# Side-chain recognition between a minibinder and a bacterial abortive phage resistance protein

The target, an abortive phage resistance protein from bacteria: MPRKLNRRPPSRNIAQKILIACEGSKTEPIYFNSIRNELRSSTLDIIVLPHQNKTDPRSIVERLIEERQQRKDNQQWSKEDEAWAVFDGDEHIEKSLENWQSAINRATSQKINLAITNPCFELWYLIHFQDHFAQINRDRLVNLLGKHIPNYDKSMCLYPKPLKSLTEQAIQRAEKMAKQIERNELSEHSNPCCSGLPKLISSLLSLENS

The starting minibinder, 67 residues long: MNRFDGKSQAELERAYRRALRKRKKYGVKISPELRRTYARAVRTGETQYIFFFQFAIDVLIRKKLRQ

Backbone model:
């Protein structure tokens, strides 16, 4: 028996699934759901997992592993499908290094993709409009974003307007940020940091291969 | 993209060893399980996980330098 009984064969013709578990309950889910709603793709199924009580890094990663396993058990998971944990800031590392280490160990072993924006998710919004390389705290960053988006509020839906037309520039700016850090080894710093998120967004929007 | 993308295996190995020395210098503890997992990621060139290992070390060093 080459396949499980009564199971459909694996196929790339089945919509690709991208599971996303977010640390935040407002900004990130609103953004990703807005992309899903704008795309209305028949070939890509963007699944933003509902927010739950436990949002520590280990719980987020374990939830993705569980959700993936449930789909594998039902023959609804392919090698092209992706699971992404999206983290916001660095406070969890300071609060519990052990939890963070456990989360990253599990994600590495189980091939859960990781994304982080530090000091916060609004960094991703800001680089739609401008470069930013200097260390910056959450409040200053939100103020700076407010110069581009008057009366910015975490519940605003910014995709597709104004962000859609700027997203390729944001990806380029995130790449520039990463290269700037490499060139200046004294700036091996974690703030600002936008890692993994450009690759996730490229996958969602079917942009250039990463 | 992260700063490790496109680097050779030798460059990744060097960066890994430097990160381990740096965390020891500043007293950042990592579990044996995590160390083994990151060593595997370096051997296979999985730069997203190498990045997150070193990201955590950088955060903790900065916290210690502020104290």
């Amino acid at each position: 028996m080459p396949r499980k009984l009564n199971r459909r064969p694996p196929s790339r013709n089945i919509a690709q699934k991208i599971l996303i578990a977010c640390e935040g309950s407002k900004t990130e889910p609103i953004y990703f759901n807005s992309i899903r709603n704008e795309l209305r793709s028949s070939t890509l199924d963007i699944i933003v997992l509902p927010h739950q009580n436990k949002t520590d890094p280990r719980s987020i990663v374990e939830r993705l592993i569980e959700e993936r396993q449930q789909r594998k058990d039902n023959q609804q998971w392919s090698k092209e499908d992706e699971a992404w944990a999206v983290f916001d800031g660095d406070e969890h590392i300071e609060k519990s290094l052990e939890n963070w280490q456990s989360a990253i160990n599990r994600a590495t072993s189980q091939k859960i993709n990781l994304a982080i924006t530090n000091p916060c998710f609004e960094l991703w919004y800001l680089i739609h409009f401008q470069d930013h390389f200097a260390q910056i705290n959450r409040d200053r960053l939100v103020n700076l974003l407010g110069k581009h988006i008057p009366n910015y509020d975490k519940s605003m839906c910014l995709y597709p307007k104004p962000l859609k037309s700027l997203t390729e520039q944001a990806i380029q700016r995130a790449e520039k940020m990463a290269k700037q850090i490499e060139r200046n080894e004294l700036s091996e710093h974690s703030n600002p940091c936008c890692s993994g998120l450009p690759k996730l967004i490229s996958s969602l929007l079917s942009l250039e291969n990463s | 993209m992260n700063r490790f993308d496109g680097k050779s295996q030798a460059e990744l190995e060097r960066a890994y060893r430097r990160a381990l020395r740096k965390r020891k210098k500043y007293g950042v503890k990592i579990s044996p399980e995590l160390r083994r997992t990151y060593a595997r990621a370096v051997r296979t060139g999985e730069t997203q996980y190498i990045f997150f290992f070193q990201f955590a070390i950088d955060v903790l060093i900065r916290k210690k330098l502020r104290q």

## The site

The binder's third helix lies across a largely nonpolar patch formed by target Ile93, Leu97, Trp100, Ile104, Leu114 and Ile116. Its second helix and the preceding loop meet a polar edge at target Gln101, Asn105 and Thr108. Around them, target Glu94, Glu182, Glu188 and Lys111 supply partners for salt bridges.

All structures and binding outcomes here come from computation rather than measurement. Each variant is compared with the template, the best design up to that point, which at first is the starting sequence.

## R40L

Following R40L, the complex is predicted to be less stable. Arg40, in the binder's second helix, only grazes target Ser109, and leucine finds no lasting partner. Nearby, binder Leu34 loses contact with target Asn105, although new hydrogen bonds appear elsewhere. These mixed changes do not clearly explain the decline, and Arg40 stays.

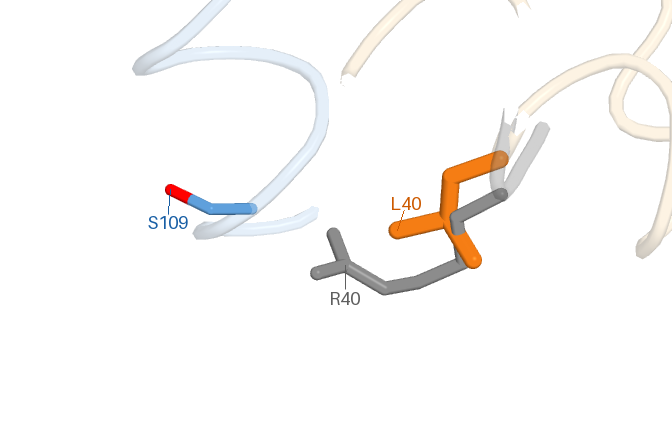
R40L beside target Ser109, with the old side chain in gray, the new one in orange and the target in blue. Only one of the repeated predictions is pictured each time, with dashes for its possible hydrogen bonds; the description keeps to bonds found in a majority of the models.

## K29A, I30K and F51Y

The predicted affinity of the K29A/I30K/F51Y variant sinks far below the template's. In the template, loop residues Lys29 and Ile30 engage target Gln101, while Phe51 of the third helix rests against target Cys193 and Ser195. The variant cannot be placed reliably on the target. Adding polarity at two nonpolar contacts may be costly, but no single substitution can be blamed, and none is kept.

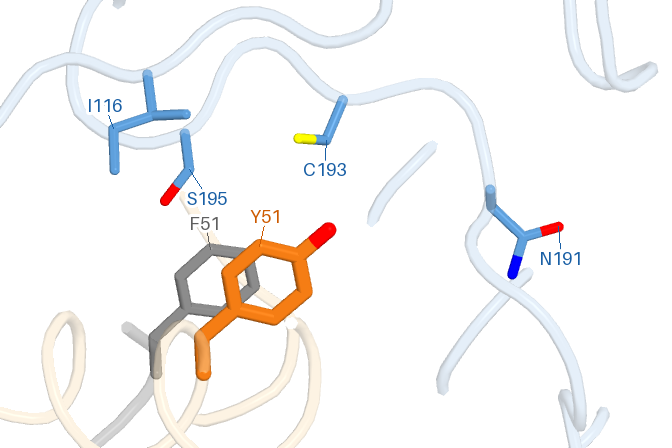
F51Y with target Ile116, Asn191, Cys193 and Ser195.

## K7Y, F52D and R66K

The binder bearing K7Y, F52D and R66K is expected to underperform the template by a wide margin. Template residues Lys7 and Arg66 form salt bridges with target Glu182 and Glu94, and Phe52 sits among target Trp100, Ile104, Leu114, Ala115 and Ile116. No dependable binding geometry emerges for the variant. Burying a carboxylate in that nonpolar patch is a plausible cause, though the other substitutions may contribute. The template stands.

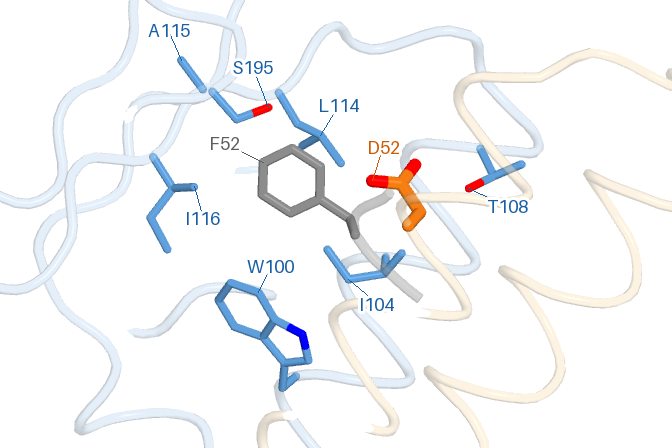
F52D, laid onto the earlier design's pose, with target Trp100, Ile104, Leu114, Ala115 and Ile116.

## T37I, F55W and D58E

The T37I/F55W/D58E variant is modelled as a weaker binder than the template. Binder Ile37 cannot make threonine's hydrogen bond to target Asn105. In the third helix, Trp55 keeps much of phenylalanine's packing and adds a hydrogen bond to target Asp90, while Glu58 leaves target Glu188 and skims Ser187 and Ser190. The binder shifts and loses its salt bridges to target Glu188 and Lys111, which may outweigh any local gain. All three are set aside.

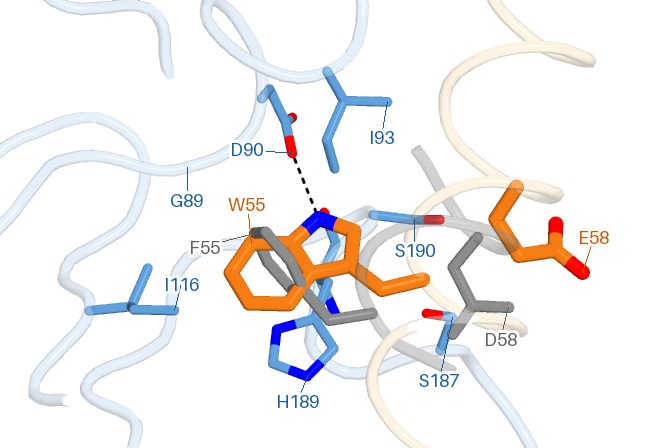
F55W and D58E with target Asp90, Ile93, Ile116, Ser187 and Ser190.

## F52A

If F52A were made, binding would be expected to improve. Alanine gives up most of the ring's contacts, but still touches target Ile104, and its backbone hydrogen-bonds to target Trp100. Binder Tyr49 also gains a hydrogen bond to the backbone of target Ala107. The likely lesson is that room is limited here, and a methyl group lets the third helix settle more comfortably. This variant becomes the template.

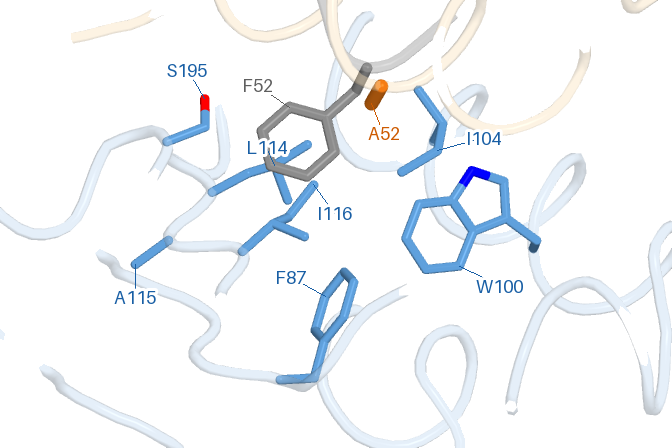
F52A with target Phe87, Trp100, Ile104, Leu114 and Ile116.

## L34Q, Q48W and R62N

With L34Q, Q48W and R62N, the computed complex is much less stable. Binder Gln34 adds a hydrogen bond to target Gln101, and Asn62 exchanges arginine's faint contacts around target His189 for a hydrogen bond to target Gln135. Binder Trp48 gains packing but forfeits glutamine's hydrogen bonds to target Asn113 and the Leu114 backbone. Those bonds may help to hold the helix in register, since the binder moves and loses its salt bridge to target Lys111. The template is unchanged.

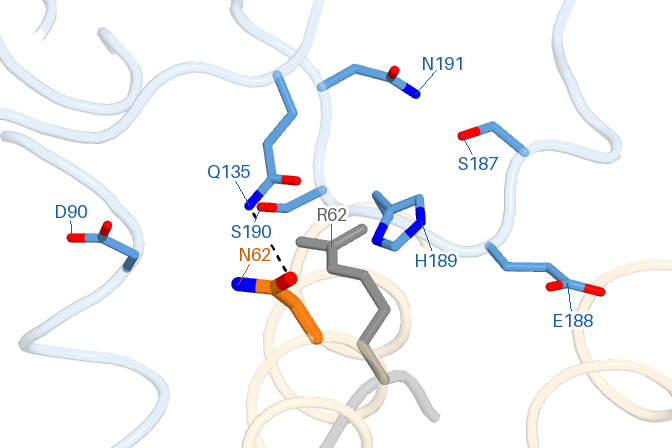
R62N with target Gln135, Ser187, Glu188, His189 and Ser190.

## D58Q

The D58Q variant's predicted affinity falls far below that of the template. Asp58, in the binder's third helix, has no persistent partner in this template, and glutamine merely brushes target His189, Ser190 and Asn191. Yet the binder repositions, and its Gln48 loses the hydrogen bond to the target's Leu114 backbone. The local contacts do not account for so large an effect. Asp58 is retained.

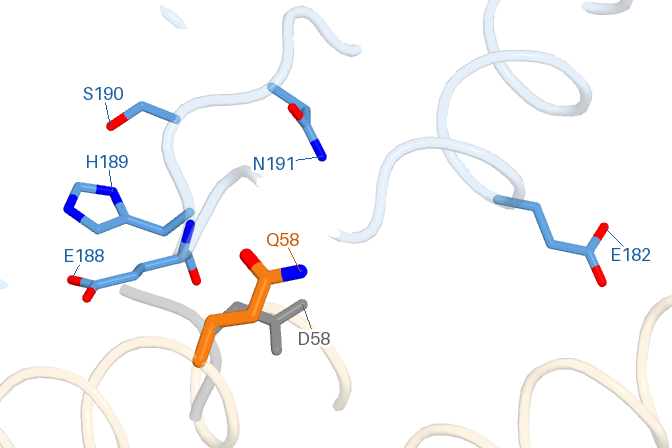
D58Q with target Glu188, His189, Ser190 and Asn191.

## L34Q, F55Y and R62P

The binder bearing L34Q, F55Y and R62P is predicted to outperform the template. Its Tyr55 preserves the ring's packing, including that against target Ile93 and Trp100, and adds hydrogen bonds to target Asp90 and Asn118. Tyrosine seems suited to this nonpolar surface with a polar rim.

Binder Gln34 reaches target Asn105 as well as Gln101, whereas Pro62 makes no regular contact and the salt bridge from binder Arg66 to target Glu94 disappears. The comparison cannot divide the credit, and all three substitutions enter the template.

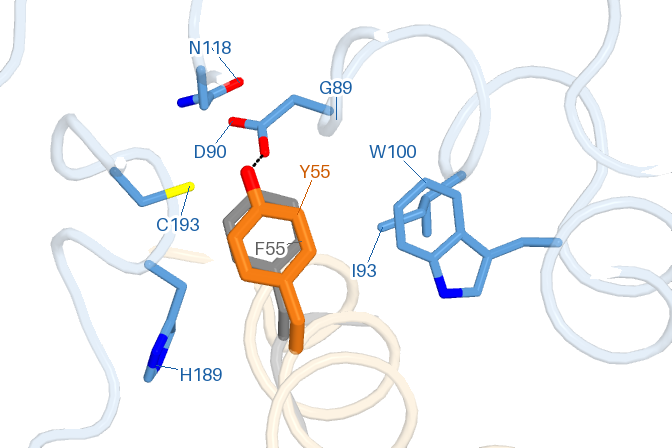
F55Y with target Gly89, Asp90, Ile93, Trp100, Asn118 and Cys193.

## V28S, Q34S and Y49P

The V28S/Q34S/Y49P variant is a weaker binder than the template in the prediction. Binder Ser28 loses valine's marginal contact with target Leu97, and Ser34 forms hydrogen bonds to target Gln101 and Asn105. Binder Tyr49 lies against target Ala107, Thr108, Ile112 and Leu114 in the template and hydrogen-bonds to the backbone there, but proline retains only the Thr108 contact. Losing this anchor is the likeliest cause, though it is not tested alone. None is carried forward.

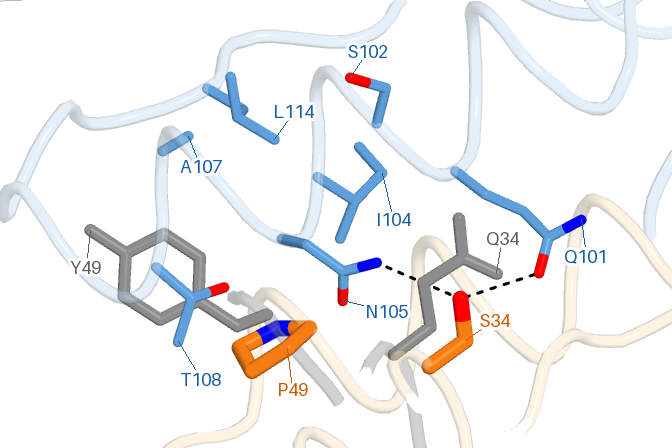
Y49P and Q34S with target Gln101, Asn105, Ala107, Thr108 and Leu114.

## R3A, A52S and L60V

If R3A, A52S and L60V were made, predicted binding would be severely compromised. In the template, Arg3 touches target Glu182, Ala52 meets target Trp100 and Ile104, and Leu60 covers target Ile93 and Leu97. The variant's position is too uncertain to assign contacts. A hydroxyl in nonpolar surroundings could be costly, as could the shorter reach and lower helix propensity of valine. The template stays.

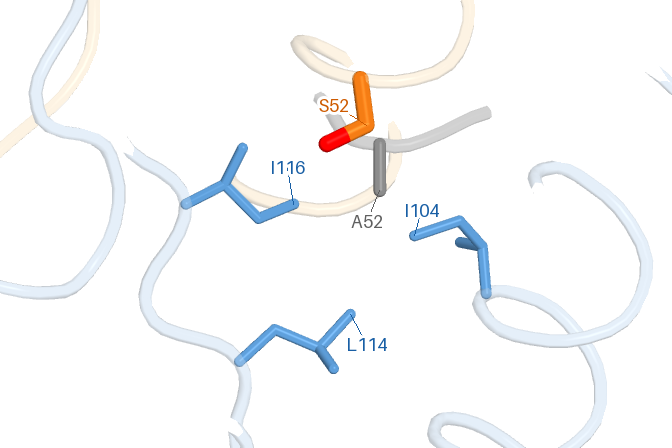
A52S with target Ile104, Leu114 and Ile116.

## Q34L

Following Q34L, which restores the starting residue, the modelled complex is less stable. Both side chains lie against target Gln101 and Asn105, so the contacts reveal little. This single substitution does show that glutamine is preferred in the present template, perhaps because leucine is a poor neighbour for two amides. Gln34 remains.

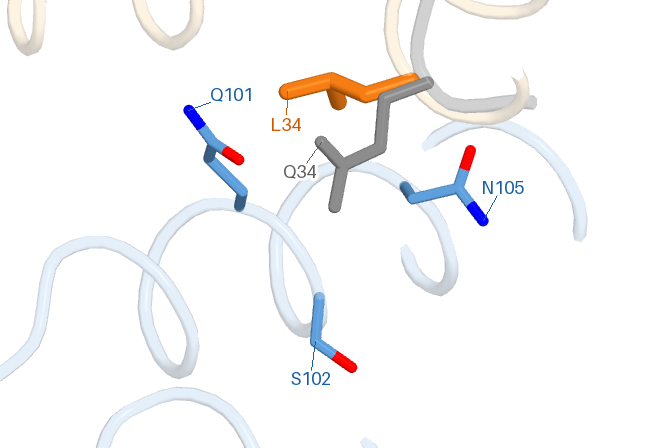
Q34L with target Gln101, Ser102 and Asn105.

## K7R, L60K and R66Q

The affinity of the K7R/L60K/R66Q variant is expected to drop far below the template's. Binder Arg7 touches target Ala178 in place of lysine's salt bridge to target Glu182. Binder Lys60 keeps contact with target Leu97 but loses Ile93, and binder Gln66 settles against target Glu188, which arginine only grazes. The whole binder shifts. A charge beside the nonpolar patch may be part of the cost, and the variant is dropped.

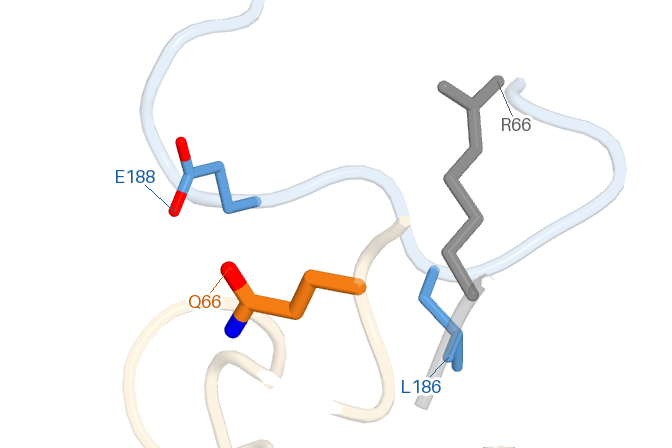
R66Q, with the old binder laid onto the new pose, beside target Leu186 and Glu188.

## A52I

The binder bearing A52I is computed to perform far worse than the template. Isoleucine reaches target Leu114 and Ile116 as well as Ile104, but the backbone hydrogen bond to target Trp100 is lost, along with some contacts at target Gln101 and Asn105. Like phenylalanine, it touches more of the target than alanine does and fares worse, which suggests that bulk here disturbs the surrounding fit. Ala52 is kept.

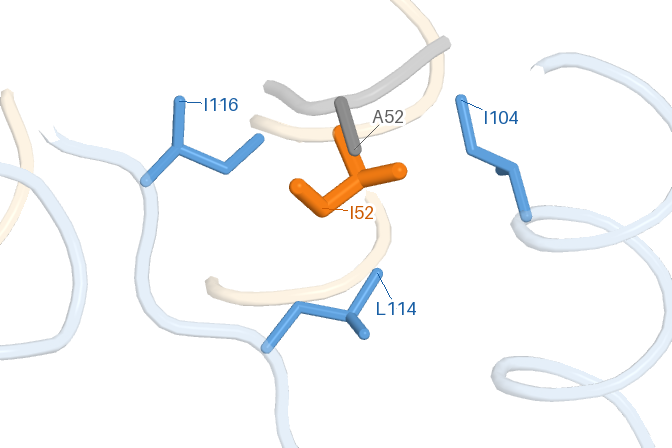
A52I with target Ile104, Leu114 and Ile116.

## T37S

The T37S variant is about the same as the template in predicted binding. Serine keeps the second helix's hydrogen bond to target Asn105 while giving up threonine's packing against target Asn105 and Thr108. The methyl group therefore appears to add little. The template retains Thr37.

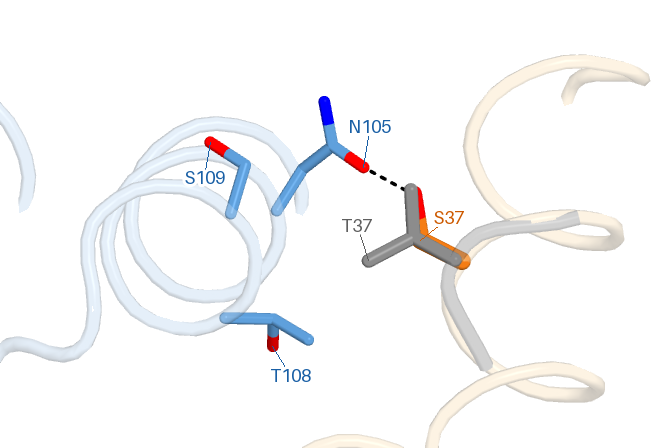
T37S with target Asn105, Thr108 and Ser109.

## Q34T, F53Y and P62R

If Q34T, F53Y and P62R were made, binding would be predicted to improve. Binder Thr34 hydrogen-bonds to target Gln101 and Asn105, where glutamine only rests against them. Binder Tyr53 keeps the ring's contact with target Ile104 and adds hydrogen bonds to target Asn105, its backbone and Thr108. Unlike proline, the restored Arg62 lies along target Ser187, Glu188 and His189, and it should also suit a helix better. Any of these may contribute, and all three are adopted.

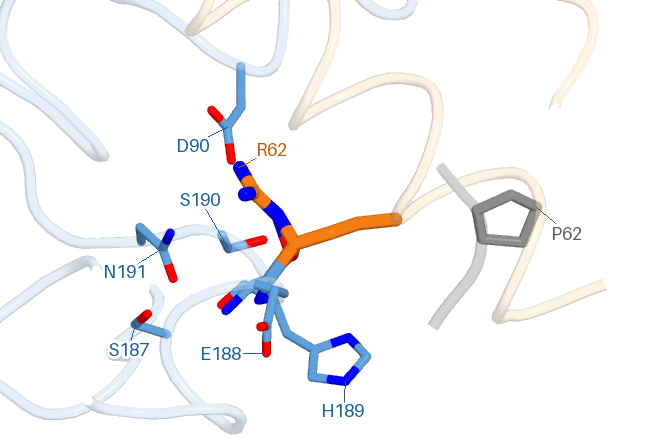
P62R with target Ser187, Glu188, His189 and Ser190.

## The resulting design

This last variant is the best of the series: MNRFDGKSQAELERAYRRALRKRKKYGVKISPETRRTYARAVRTGETQYIFAYQYAIDVLIRKKLRQ

It differs from the start by L34T, F52A, F53Y and F55Y. It is predicted to bind far better, and its interface is modelled with confidence.

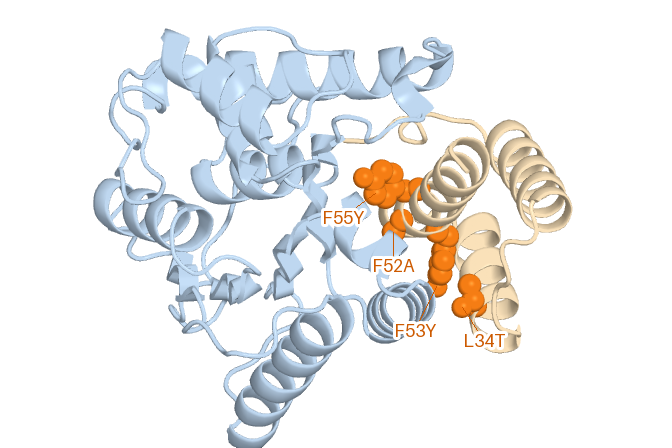
The whole final complex, with the target in pale blue, the binder in pale orange and the side chains that differ from the start as orange spheres.

## What this target wants from a binder

The predictions favor a third helix with a small, nonpolar alanine at position 52, surrounded by aromatic residues. Binder Tyr49, Tyr53 and Tyr55 each combine ring packing with hydrogen bonds, although none is tested alone. The best design also keeps Phe51 and Leu60 as nonpolar contacts, Gln48 for hydrogen bonds to the target strand at Asn113 and Leu114, and Glu46 and Arg66 for salt bridges to target Lys111 and Glu94.

On the binder's second helix, polar side chains are favored opposite target Gln101 and Asn105: threonine or glutamine at position 34, and threonine or serine at 37.

The clearest things to avoid are bulk at binder position 52, glutamine in place of Asp58, and leucine at 34 or 40. Combined substitutions also caution, less directly, against polarity at 52, lysine at 60, tryptophan at 48 and proline at 49.